Researcher: This site asks an antibody to cover exposed hydrophobic side chains while accommodating the glutamates crowded beside them on a helical surface. The target is an Smr domain-containing protein from Chloroflexota, and the binder is an antibody Fv.

Target sequence: MLIESELDLHRLTVDEAIEELELYLYEAFKRRLSLVRINHGKGTGALRQAVHRELRRNSMVKSFRPGGYGEGGVGVTIVEISDK

Starting Fv: VH: DVQLQESGPSLVKPSQTLSLTCSVTGDSVTRFWWSWIRKFPGNRLEYMGYVRSDGSAYYNPSLKSRISITRDTSKNQYYLDLNSVTTEDTATYYCANYLGRYWGQGTLVTVSA VL: DIVLTQSPATLSVTPGNSVSLSCRASQSVDFFLHWYQQKSHESPRLLIKYASTLESGIPSRFSGSGSGTDFTLSINSVETEDFGMYFCQQNYEDPPTFGGGTKLEIK

Here is the predicted structure of the unmutated complex.
Amino acid sequence: MLIESELDLHRLTVDEAIEELELYLYEAFKRRLSLVRINHGKGTGALRQAVHRELRRNSMVKSFRPGGYGEGGVGVTIVEISDK
Amino acid sequence: DVQLQESGPSLVKPSQTLSLTCSVTGDSVTRFWWSWIRKFPGNRLEYMGYVRSDGSAYYNPSLKSRISITRDTSKNQYYLDLNSVTTEDTATYYCANYLGRYWGQGTLVTVSA
Amino acid sequence: DIVLTQSPATLSVTPGNSVSLSCRASQSVDFFLHWYQQKSHESPRLLIKYASTLESGIPSRFSGSGSGTDFTLSINSVETEDFGMYFCQQNYEDPPTFGGGTKLEIK
């Protein structure tokens, strides 16, 4: 196993988190993962908003949604990775 | 925020090992992937290799038997070692993160007797 | 290794005019094609990532297009600070490789 299906970004600065997120999505796409979890935490919402901005513009992302019951709630974003 | 700086000798003799250091400030060397890239006279760029956040490394097959990329987390540095150099290894050497957002200033290394 | 062929090797332009730079890959790199600028005495600067995504802080006169094997960097209304070398780079498969570069110079 070369990559985890969850990435933990909580307690990172926004710039640190976005760089790490880009690398993670790149590798998840190359490894053909279909669904991954991004833990950004609740905090002030600044990190969540930055993560969502990156996910909207990232070509390796098909779709994303907030975590639901049993998925970590609003501190987690569920990401569907693109096929192509 | 993140800054990279290469350091090491500017002159190396043929058959010796070229050893360079990249000092990282503004973030941990364990957080991202980190690369060594060189630019030859004539503006040709070569991707030499990189080290991942988990410490595993990839080396360009053209250099595989001669190259090593390592890091020291306590010093927040990563390193290039290139063995058995020849004059054809004369180049400007850059450290950079894998995604290419942060670059050092580059250091010219001349291989000459 | 994936070979990236950039054309033209040198492009002379009068400031204010627009230009396009070509990068062709020896096999598909999907959208994993990036563009860098390198001015004299400076390190490379990332302009465009993933074929068409503008890097933060880069002027909007730069744009990228293409996918697969044919890619274009466009500079709308070239400014004097834009002169220098431009390189494409792929990280679709290891080793990552660079194109041979296009020199943009004043006409």

Modeller: Every structure and binding change here is a computational prediction, not an experimental observation. Numbering is sequential along each chain, and antibody residues are marked heavy or light. Each round starts from the best design so far and is compared with it.

Researcher: The first mutation is heavy W33L, in CDR-H1. The tryptophan rests against target L23, Y26 and E27. What happens?

Modeller: Predicted affinity decreases sharply, and no reliable bound arrangement emerges. Leucine is hydrophobic but probably cannot replace a flat ring lying across this helix.

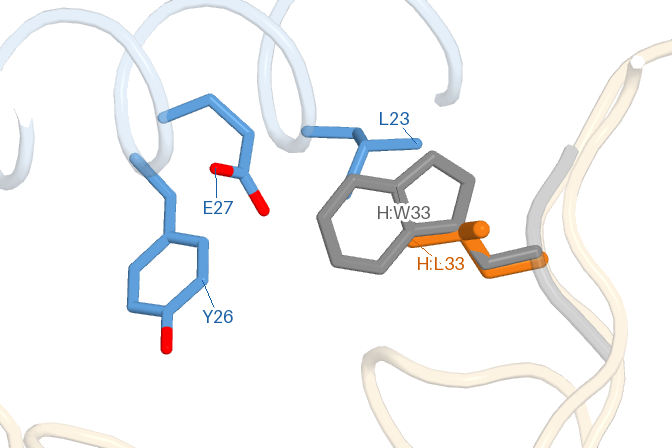
Heavy W33L is shown near target L23, Y26 and E27, with the old side chain gray, the new one orange and target residues blue. Throughout, dashed lines are the polar contacts of just the one model drawn; the text goes by what most predictions agree on, which may be fewer bonds.

Researcher: What about heavy L99N with light N91D? The CDR-H3 leucine touches target E22 and L23, while the CDR-L3 asparagine lies against target Y26 and shares a backbone hydrogen bond with it.

Modeller: The pair ranks far lower, with its placement uncertain. Losing a hydrophobic contact or adding negative charge near an acidic surface could each be responsible.

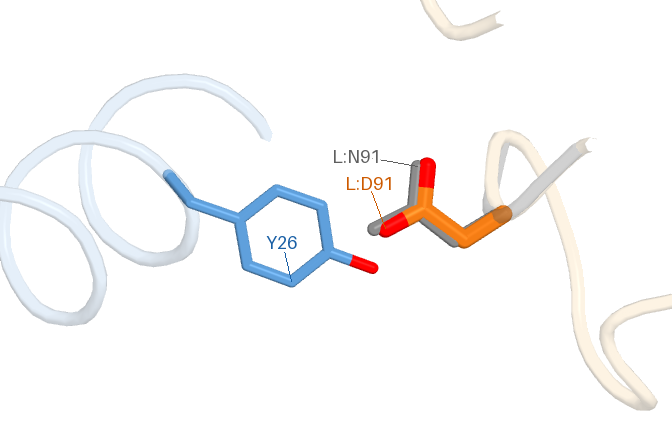
Light N91D is overlaid on the earlier design's pose beside target Y26.

Researcher: Next come light F31Y and Y92E. The CDR-L1 phenylalanine contacts target F29, S59 and M60, and the CDR-L3 tyrosine has a backbone hydrogen bond with target K30.

Modeller: Together they are predicted to diminish binding, so the starting design stays. Without a dependable bound structure, contacts cannot say why.

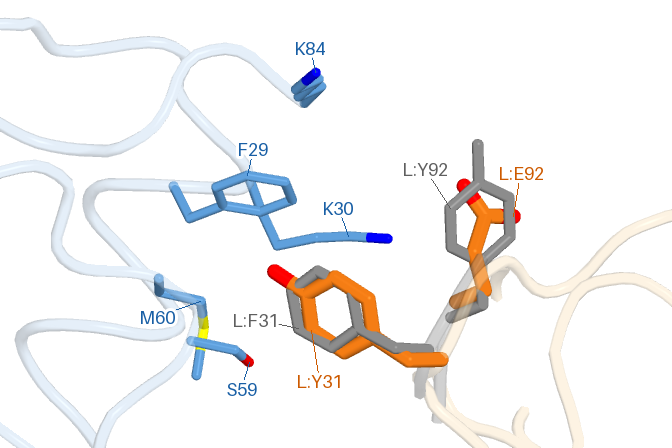
Light F31Y and Y92E appear with target F29, K30, S59, M60 and K84.

Researcher: And heavy Y98F with light F32I? The CDR-H3 tyrosine touches and hydrogen-bonds to target Y26. The CDR-L1 phenylalanine meets target Y26, F29, K30 and M60.

Modeller: Predicted affinity increases, and both mutations carry forward. Heavy F98 still lies against target Y26 without the hydrogen bond, and light I32 keeps only target F29. Heavy R31 gains a salt bridge to target E16, and heavy Y102 replaces heavy N97 in hydrogen-bonding to target E19. The hydroxyl seems dispensable, and less bulk may let the loops settle, but neither mutation can be credited alone.

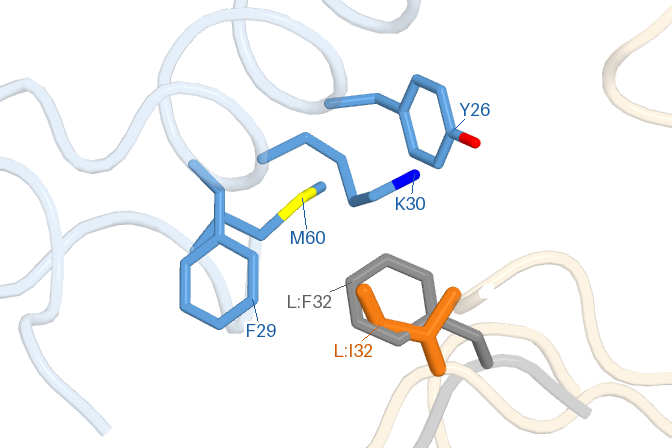
Light F32I is shown among target Y26, F29, K30 and M60.

Researcher: This round pairs heavy L99F with light Y50K. The leucine sits against target E22 and L23, and the CDR-L2 tyrosine against target M60.

Modeller: That is predicted to diminish binding greatly, leaving no convincing placement. Lysine may be a poor partner for methionine, or the larger ring may crowd the helix.

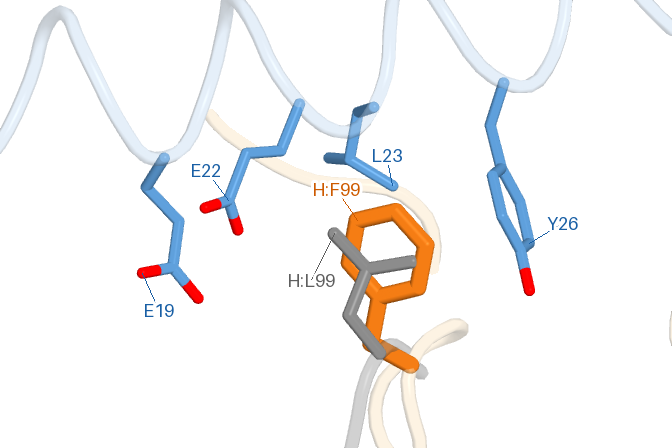
Heavy L99F is drawn with target E19, E22, L23 and Y26.

Researcher: How does heavy F32L fare? This CDR-H1 phenylalanine leans on target E19 and E20.

Modeller: It ranks higher and is kept. The leucine touches just target E19. A smaller aliphatic group plausibly fits beside these glutamates more easily than a phenyl ring.

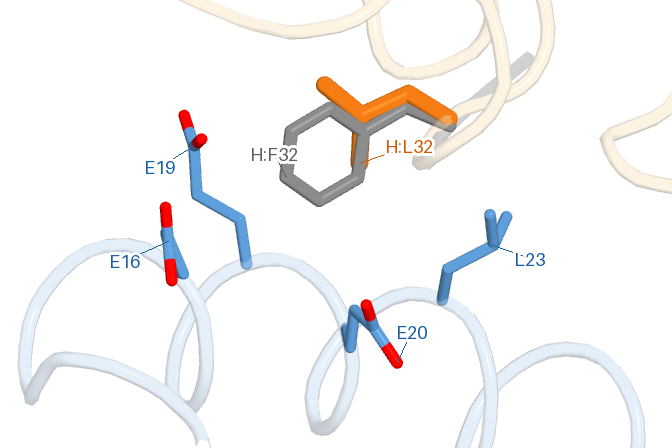
Heavy F32L appears beside target E16, E19, E20 and L23.

Researcher: Now take heavy D27G and light D30N. The CDR-H1 aspartate is close to target E16 and E19, and the CDR-L1 aspartate only grazes target F29 and K84.

Modeller: The pair is predicted to boost binding and joins the best design so far. Heavy G27 makes no lasting contact, while light N30 hydrogen-bonds to the backbone of target K84. Heavy R31 shifts its salt bridge from target E16 to E19, which heavy R101 releases, and hydrogen-bonds to the target E16 backbone. Relief of charge repulsion is a likely contributor, though the new bonds may matter too.

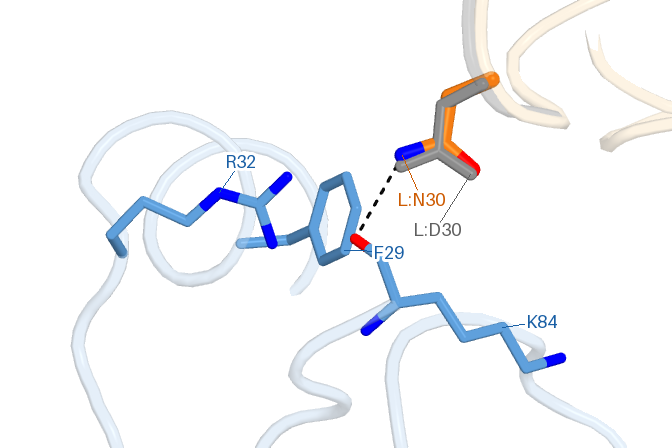
Light D30N is shown with target F29, R32 and K84.

Researcher: What of heavy S53T and R101K? The CDR-H2 serine has no regular partner, and the CDR-H3 arginine forms a salt bridge with target E22.

Modeller: Predicted affinity is about unchanged, and neither is kept. The threonine brushes target L23, and the lysine loses the bridge. That bridge may contribute little, unless the threonine compensates.

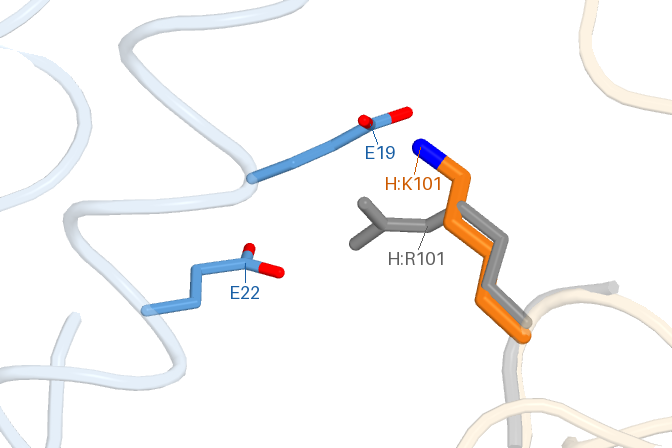
Heavy R101K is drawn near target E19 and E22.

Researcher: Suppose heavy L99F comes with light N91K. The leucine contacts target E22 and L23, and the asparagine has its contact and backbone hydrogen bond with target Y26.

Modeller: The variant ranks lower. Heavy F99 adds target Y26 to its contacts, and light K91 preserves the asparagine's interactions, so the contacts do not explain the drop. Crowding or partial burial of a charge is possible.

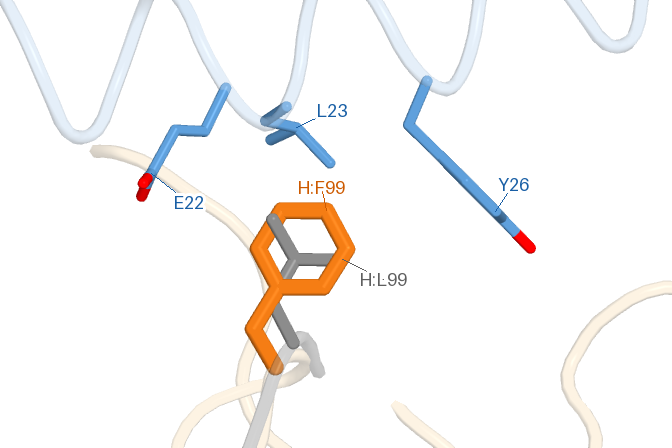
Heavy L99F appears against target E22, L23 and Y26.

Researcher: And heavy W33H? In the best design so far, the tryptophan covers target M1, L23 and E27.

Modeller: It ranks about level, so tryptophan stays. Histidine retains target L23 and hydrogen-bonds to target E27. Given the leucine result, a flat ring with a hydrogen-bond donor may matter more here than hydrophobicity alone.

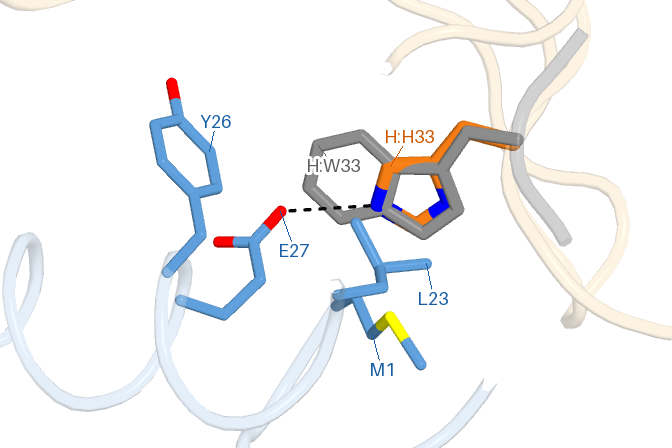
Heavy W33H is shown with target M1, L23, Y26 and E27.

Researcher: Then consider heavy W33V with heavy L99H, replacing that same tryptophan and the leucine on target E22 and L23.

Modeller: Predicted affinity decreases. The valine reaches only target L23, the histidine touches target E22, L23 and Y26, and heavy R31 loses its hold on target E16 and E19. The missing ring at heavy 33 or the added polarity at heavy 99 could be the cost.

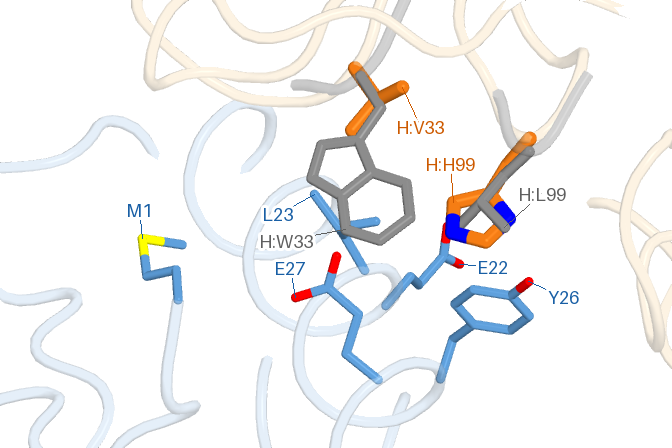
Heavy W33V and L99H are drawn with target M1, E22, L23, Y26 and E27.

Researcher: What does heavy L32V do? The leucine now touches both target E19 and E20.

Modeller: Predicted binding holds roughly steady, and leucine remains. Valine keeps both contacts and adds target L23, while heavy Y102 lets go of target E19. Either aliphatic residue seems to fit.

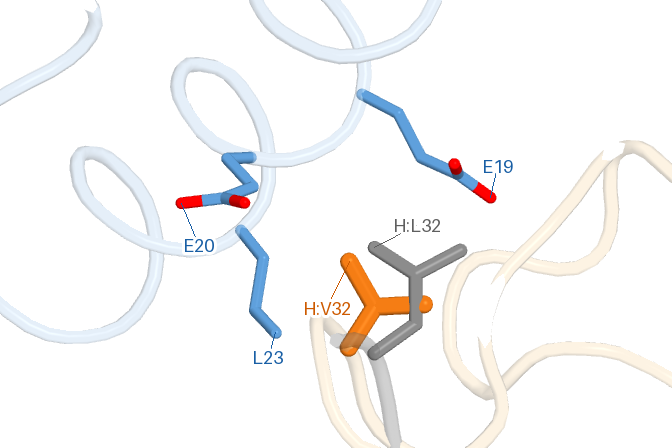
Heavy L32V appears beside target E19, E20 and L23.

Researcher: How about heavy D54V, where the CDR-H2 aspartate rests on target M1?

Modeller: The ranking hardly moves, and the mutation is not adopted. Valine has no persistent target contact, which suggests this position contributes little.

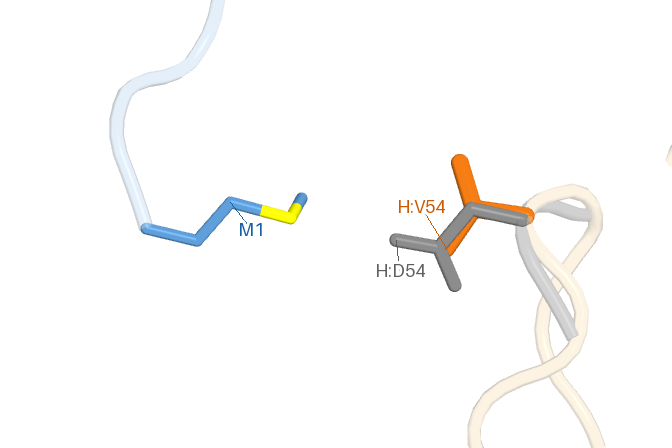
Heavy D54V is shown near target M1.

Researcher: Light N30S comes with light I32F. The asparagine bonds to the target K84 backbone, and the isoleucine touches target F29.

Modeller: This combination is predicted to diminish binding. Serine merely skims target K84, while the restored phenylalanine meets target Y26, F29 and M60. The lost hydrogen bond, the returning bulk or both may account for it.

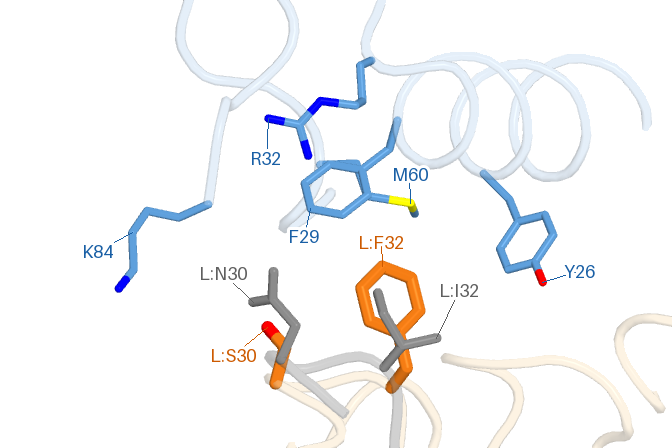
Light N30S and I32F are drawn with target Y26, F29, R32, M60 and K84.

Researcher: And light F31L with light Y50F? The phenylalanine contacts target F29, S59, M60 and K84, and the tyrosine target S59 and M60.

Modeller: They rank lower. Light L31 keeps only target F29 and K84. Light F50 touches target E22, Y26 and M60, with a backbone hydrogen bond to target S59. Those gains may not repay the lost ring at light 31, though the missing hydroxyl could also count.

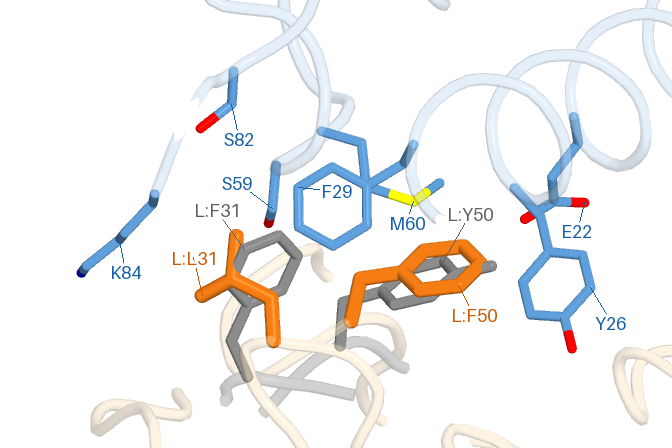
Light F31L and Y50F appear among target E22, Y26, F29, S59, M60 and K84.

Researcher: Which design is best overall?

Modeller: The one carrying heavy D27G, F32L and Y98F with light D30N and F32I. It ranks far higher than the start, and its interface is predicted with confidence.

Final Fv: VH: DVQLQESGPSLVKPSQTLSLTCSVTGGSVTRLWWSWIRKFPGNRLEYMGYVRSDGSAYYNPSLKSRISITRDTSKNQYYLDLNSVTTEDTATYYCANFLGRYWGQGTLVTVSA VL: DIVLTQSPATLSVTPGNSVSLSCRASQSVNFILHWYQQKSHESPRLLIKYASTLESGIPSRFSGSGSGTDFTLSINSVETEDFGMYFCQQNYEDPPTFGGGTKLEIK

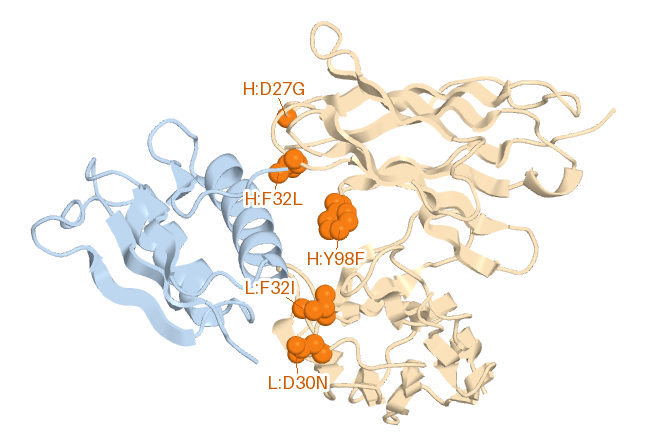
The whole complex shows the target in pale blue, the binder in pale orange and side chains that differ from the start as orange spheres.

Researcher: So what does this target want from a binder?

Modeller: Along the helix, the predictions favor tryptophan or histidine at heavy 33 over target L23 and E27, phenylalanine at heavy 98 on target Y26, and leucine at heavy 99 against target E22 and L23. Near target E16, E19 and E20, they favor leucine or valine at heavy 32 and probably no acid at heavy 27, with heavy R31 supplying salt bridges.

Around target F29, S59 and M60, the favored design keeps aromatic light F31 and Y50 beside the smaller light I32. Light N30 bonds to the target K84 backbone, and light N91 and Y92 make backbone hydrogen bonds with target Y26 and K30.

The clearest thing to avoid is leucine at heavy 33. Replacing heavy L99 or light F31, or putting charge at light 50, 91 or 92, also looks unfavorable, though that evidence comes only from paired mutations. Extra contacts alone do not reliably increase predicted affinity.